# A nanobody against a phage head-tail adaptor

Our target was a phage head-tail adaptor, or possibly one domain of it: MKIGKMDKRITLLRPIPSEDGYGGFHTDYEEEGKIWAQVIQTNYAEQEAQGTLMNREQLRLKIRPRKDIRRGWQFKLSGEIYEIETVDNTYRDSTTLIVHRYEQGV

We began with this nanobody: EVQLVESGGGLVQAGESLRLSCAASGSIDGILIMGWYRQPPGKQREGVAAINSGDDLWYAESVKGRFAISKANAKNTVYLQMNSLRPEDTAVYYCKVYVGGRDYWGQGTQVTVSS

The site ran along the target's strand from R14 to E19, through a loop to F25 and T27, and across to the patch from D68 to W73. The binder's I33, A50 and W58 gathered around target P17 and F25. Its Y37, G47 and K96 hydrogen-bonded to the target backbone, and its D56 formed a salt bridge with target R14.

Every structure and every shift in binding here came from calculation, not experiment. Numbering is sequential along each chain, not an antibody scheme. Substitutions were always in the binder, and each candidate was built from, and compared with, the current lead.

## CDR3 and the F25 region

The opening candidate, Y98I, was predicted to bind more tightly and became the current lead. The CDR3 tyrosine had rested against target T27, whereas isoleucine lay against target H26. A compact aliphatic side chain may have fitted this strand more comfortably than a ring.

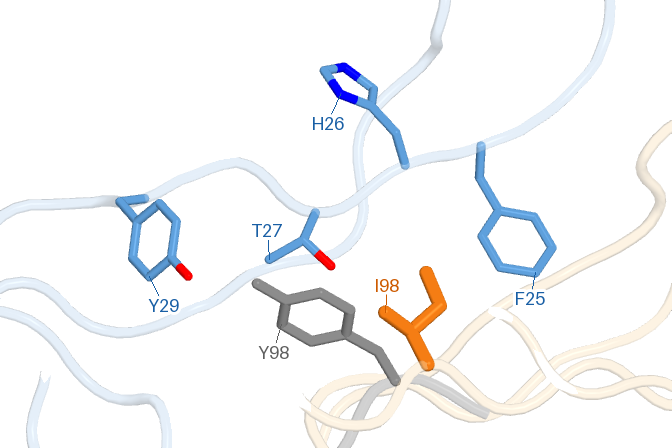
Y98I beside target F25, H26, T27 and Y29, with the old side chain gray, the new one orange and target residues blue. These views use one predicted model apiece and draw its polar contacts as dashes; the description keeps to bonds found in a majority of the models.

## CDR1 and CDR2 along the P17 strand

I33V+G54N gave a predicted loss. Binder I33 had spanned target I16, P17 and F25, but the shorter valine reached only F25. The new N54 merely brushed the surface around target W73. Thinner hydrophobic packing was a plausible cause, though neither substitution was tested alone.

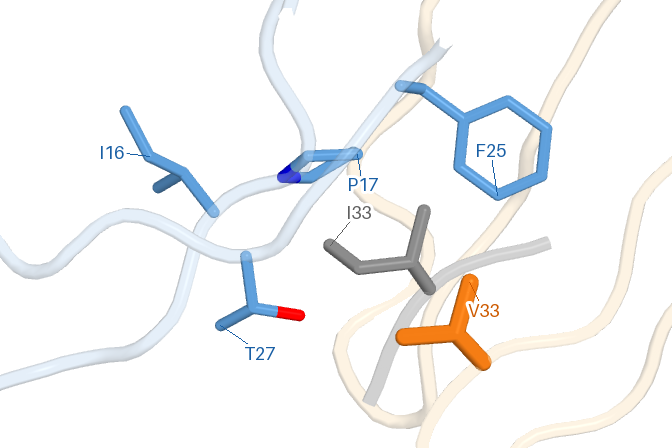
I33V with target I16, P17, F25 and T27.

With N52S+G54N, predicted binding was improved, and both substitutions were kept. Binder position 52 gave up a hydrogen bond to the backbone of target P15. In exchange, N54 settled against target R14 and W73, hydrogen-bonding to W73 and the backbone of D68. Since G54N had made no such bonds in the previous candidate, the smaller serine may have let it seat.

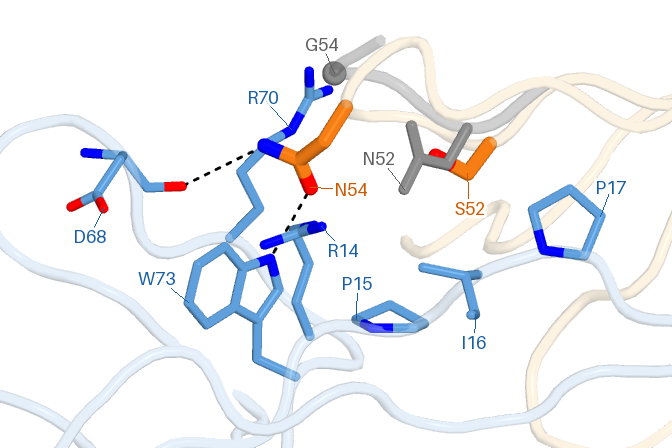
N52S+G54N near target R14, P15, P17, D68 and W73.

## Around F25 and its neighbours

L32M+K96I+I98V brought a large predicted loss. Methionine dropped leucine's contact with target G72, and isoleucine could not reproduce lysine's hydrogen bond to the target F25 backbone. The binder's Y37 and G47 also lost their original backbone bonds, suggesting that the framework's hold had loosened.

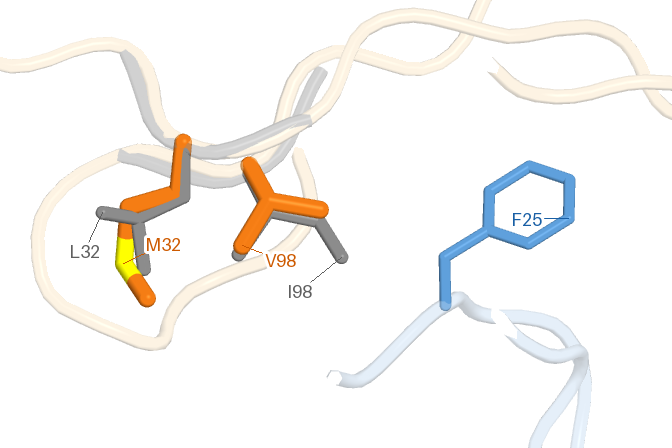
L32M and I98V with target F25, the old binder superimposed on the new pose.

G35D+S53E+D56Q was predicted to be severely damaging, and no reliable complex emerged. It put a charge close to hydrophobic target F25 and removed the acid that had paired with target R14. Either might have mattered, but without a pose the cause stayed open.

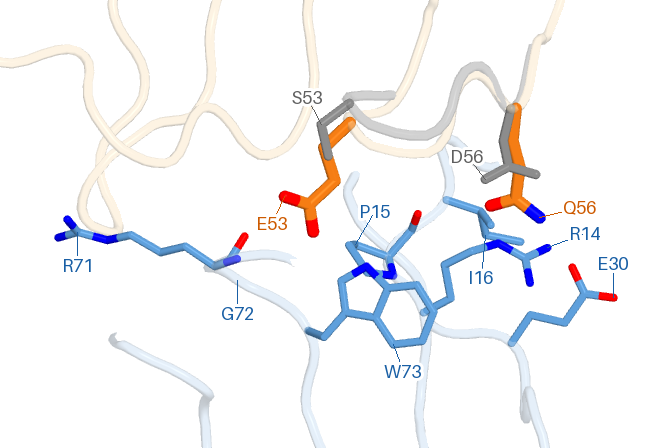
D56Q and S53E near target R14, E30 and W73, overlaid on the earlier design's pose.

G35L alone was predicted to bind far more weakly, again without a dependable placement. The binder's glycine had just grazed target F25. With both aspartate and leucine faring badly there, the likely reading was that the ring needed the space glycine left empty.

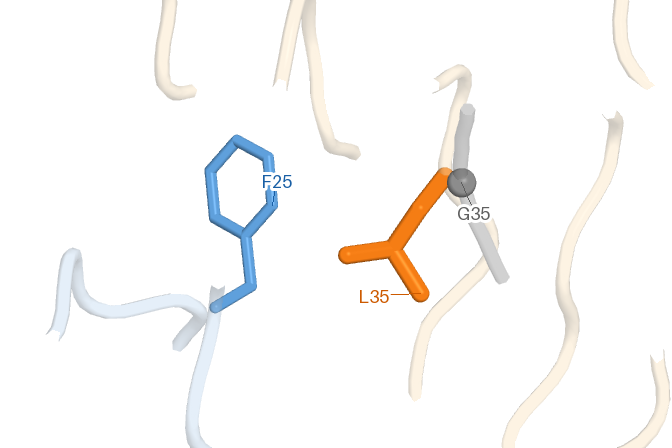
G35L next to target F25.

For L32N+L57Y+K96Q, predicted binding was sharply reduced. Glutamine preserved the bond to the target F25 backbone, and tyrosine, like the leucine before it, hardly met target P17. However, polar N32 only skimmed target G72, while binder I33 lost its contact with F25 and Y37 its hydrogen bond there. Keeping the bond from position 96 was evidently not enough.

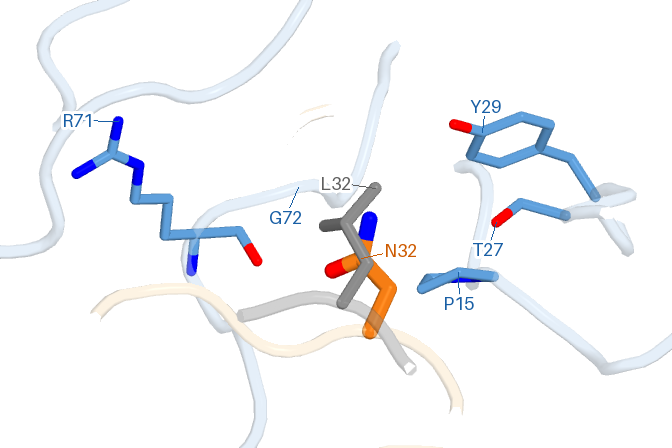
L32N among target P15, T27, Y29, R71 and G72.

## The arginine-rich side

N54Y+D56F+L57I produced a steep predicted loss. Tyrosine still bonded to the backbone of target D68 but no longer to W73. Phenylalanine lay against target R14 without aspartate's salt bridge, and position 57 stayed peripheral. Aromatic bulk seemed a poor substitute for those polar pairings.

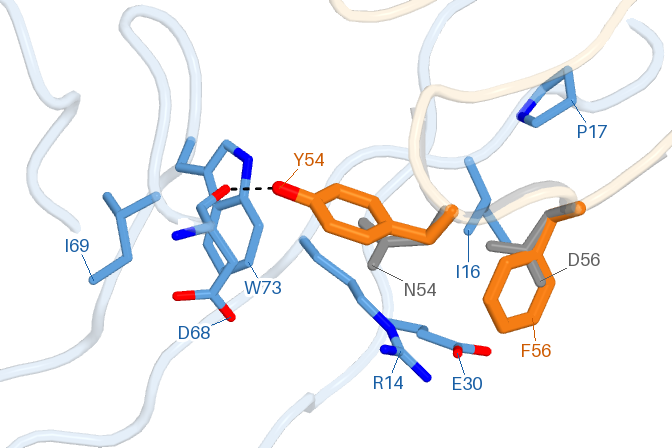
N54Y and D56F near target R14, I16, D68 and W73, the old binder superimposed on the new pose.

G30Y+I31Y+S53G was predicted to be advantageous, and all three substitutions entered the current lead. Binder Y30 lay against target R71, which glycine had scarcely reached; aromatic rings often pair well with arginine. Y31 found no lasting partner, and G53 remained marginal to target R70. Binder I33 regained target I16, while K96 lost its backbone bond. The new ring contact was an attractive explanation, but it was not isolated.

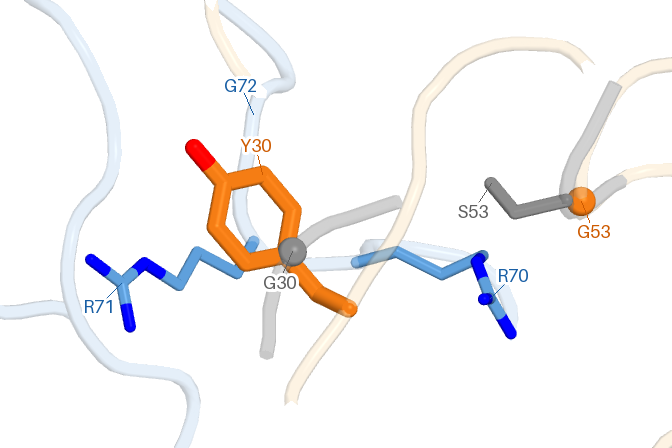
G30Y and S53G with target R70, R71 and G72.

## CDR2 over P17

A50W+N54D+W58V was predicted to bind much more weakly, and the binder shifted position. Its W58 had covered target P17 through E19, plus G24 and F25, whereas valine held none of them. D54 lost asparagine's hydrogen bonds. The new W50 reached target G24 and F25, but apparently could not replace the original tryptophan.

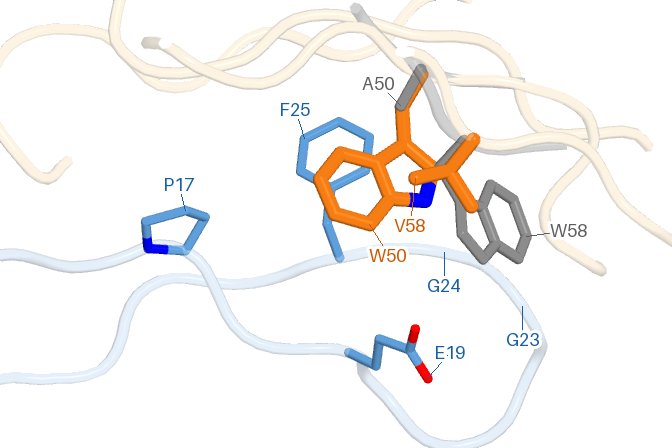
W58V and A50W near target P17, E19, G24 and F25, the old binder superimposed on the new pose.

The single substitution S52I caused a large predicted loss, leaving no trustworthy pose. Serine had made only glancing contact with target P15 and P17. That light touch probably concealed a narrow gap, unsuited to a branched hydrophobic side chain.

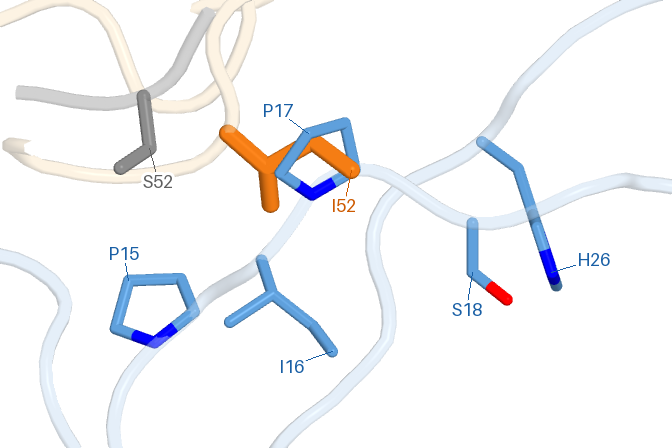
S52I near target P15, I16 and P17, overlaid on the earlier design's pose.

Predicted binding also fell steeply with S52P+G53L, which could not be placed with confidence. The original residues had sat lightly by target P17 and R70, respectively. Proline restricts the backbone and leucine adds bulk, so either could have distorted this turn.

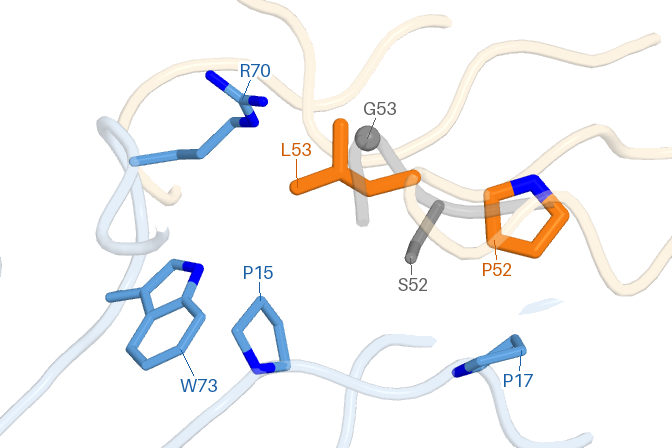
G53L and S52P with target P15, P17, R70 and W73.

Y31N+S52V+I98V was predicted to be highly damaging. It did add contacts: N31 bonded to the backbone of target R71, and V52 pressed against target P15, I16 and P17. But binder Y30, L32 and I33 lost their respective contacts with target R71, G72 and I16, and V98 no longer reached target F25. The new contacts may have come at the cost of displacing CDR1.

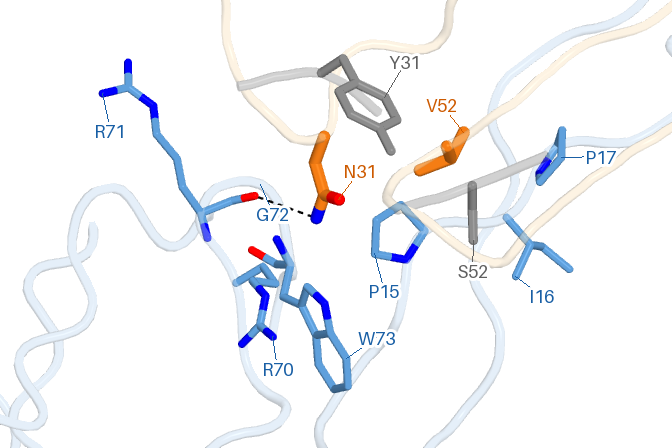
S52V and Y31N near target P15, P17, R71 and G72.

## The loops facing R70 and R71

Y30E+I51E was predicted to bind more weakly. Binder E30 exchanged the ring contact with target R71 for a salt bridge to target R70, while position 51 stayed at the fringe of target P17. An exposed ion pair may have been worth less than the ring, or a charge at the usually inward-facing position 51 may have disturbed the binder.

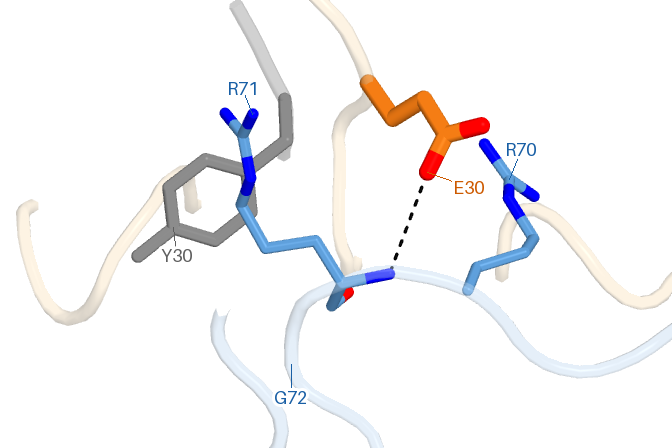
Y30E with target R70, R71 and G72.

Y30P+G53S+N54F led to a heavy predicted loss. Proline touched target R70 instead of R71, and serine changed little. Phenylalanine kept contact with target R14 and W73 but could make neither of asparagine's hydrogen bonds, again suggesting that filling this site was insufficient.

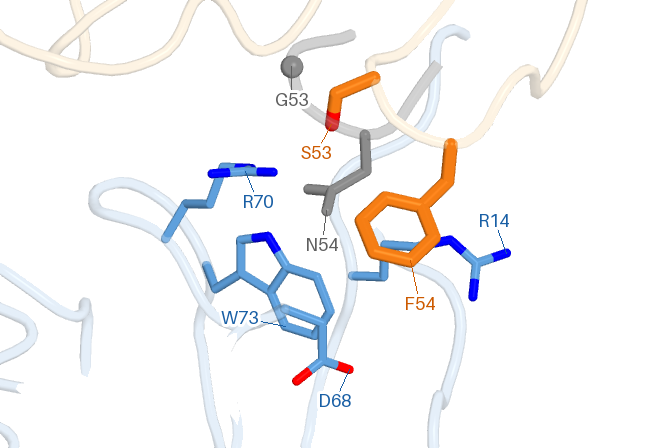
N54F and G53S near target R14, D68, R70 and W73.

With Y31T+I51P+K96A, predicted binding was greatly reduced, and no credible pose remained. Alanine would shorten the side chain that had flanked target F25, and proline could disrupt the strand entering CDR2. Binder Y31 had no stable contact to lose. The individual contributions could not be separated.

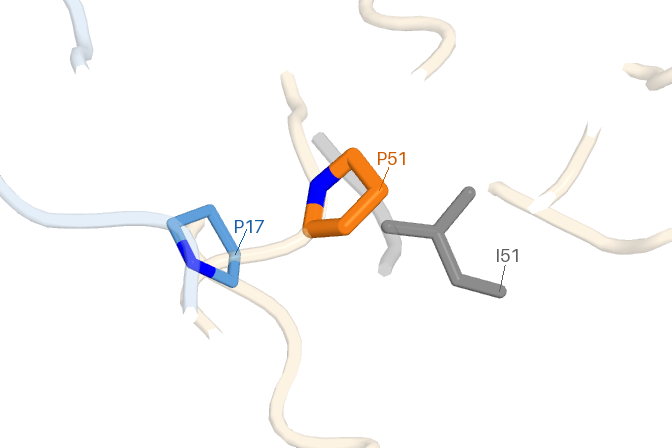
I51P beside target P17, overlaid on the earlier design's pose.

Y30F+Y31F was predicted to be tolerated, with binding essentially unchanged, so the tyrosines stayed. Binder F30 lay against target R71 as tyrosine had, and position 31 remained unengaged. The hydroxyl groups therefore appeared dispensable.

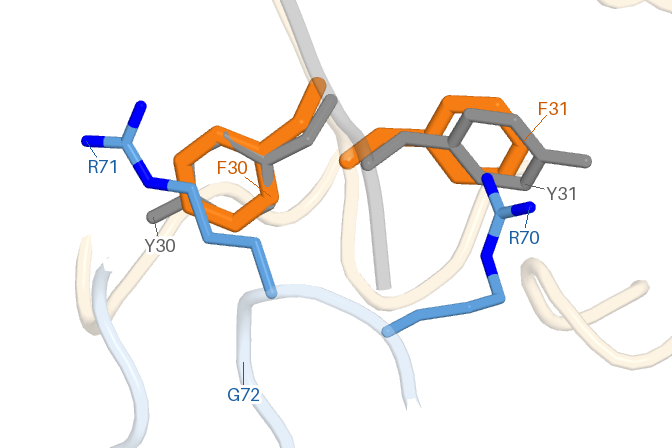
Y30F+Y31F with target R70, R71 and G72.

## The R14 patch and the interface margins

N54A+D56Y was predicted to bind far more weakly. Alanine abandoned the contacts with target R14, D68, R70 and W73. Tyrosine hydrogen-bonded to target R14 and stayed against I16, but lacked the charge for a salt bridge. Both polar anchors changed together, so neither could take all the blame.

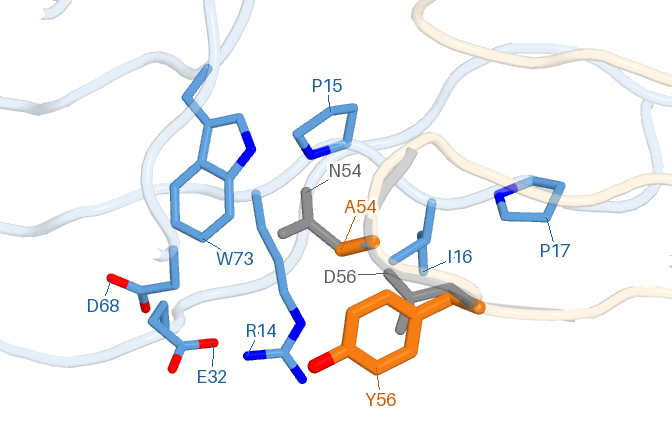
D56Y and N54A near target R14, I16, D68 and W73.

Y31V+G53A+I98L gave a predicted loss. Leucine contacted target H26 where isoleucine had met F25, while positions 31 and 53 still engaged the target little or not at all. Binder W58 even regained a hydrogen bond to target E19. These contacts did not clearly explain the decline.

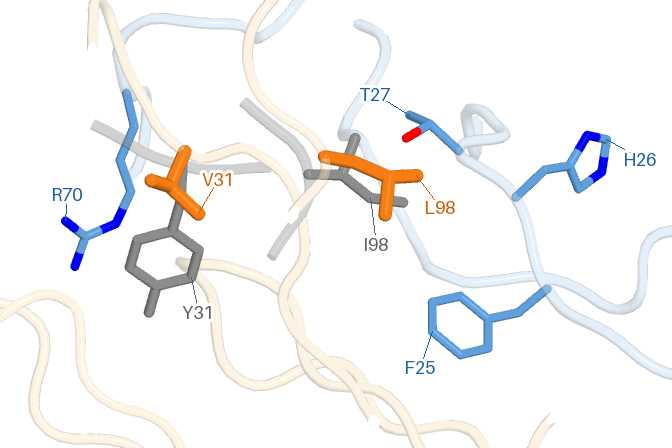
I98L and Y31V with target F25, H26, T27 and R70.

## What this target wants

The best design carried G30Y+I31Y+N52S+S53G+G54N+Y98I. It was predicted to bind much more tightly than the starting nanobody, with a confidently modelled interface.

Its sequence was: EVQLVESGGGLVQAGESLRLSCAASGSIDYYLIMGWYRQPPGKQREGVAAISGNDDLWYAESVKGRFAISKANAKNTVYLQMNSLRPEDTAVYYCKVIVGGRDYWGQGTQVTVSS

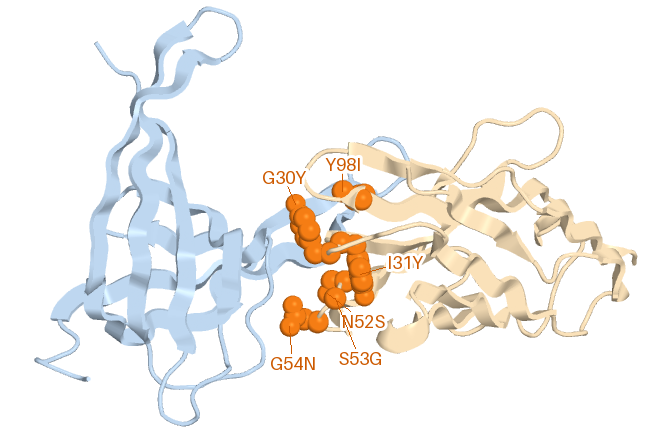
The whole final complex, with the target pale blue, the binder pale orange and side chains that differ from the start as orange spheres.

The predictions favored a hydrophobic core around target P17 and F25, built from binder I33, A50 and W58 and flanked by K96 and I98. Binder Y37 and G47 held the neighbouring target backbone, and L32 covered target P15 and G72.

Beside that core, they favored precise polar partners: asparagine at binder position 54 for target W73 and the D68 backbone, and aspartate at 56 for target R14. An aromatic ring at binder position 30, either tyrosine or phenylalanine, suited target R71. Many of these preferences rested on combined substitutions and remained inferences.

The clearest warnings came from single substitutions, G35L and S52I, each of which put bulk where the binder had only grazed the target. The predictions favored keeping glycine at 35 and serine at 52, and avoiding prolines in CDR2, a smaller residue at 58, or aromatic replacements for the polar anchors at 54 and 56.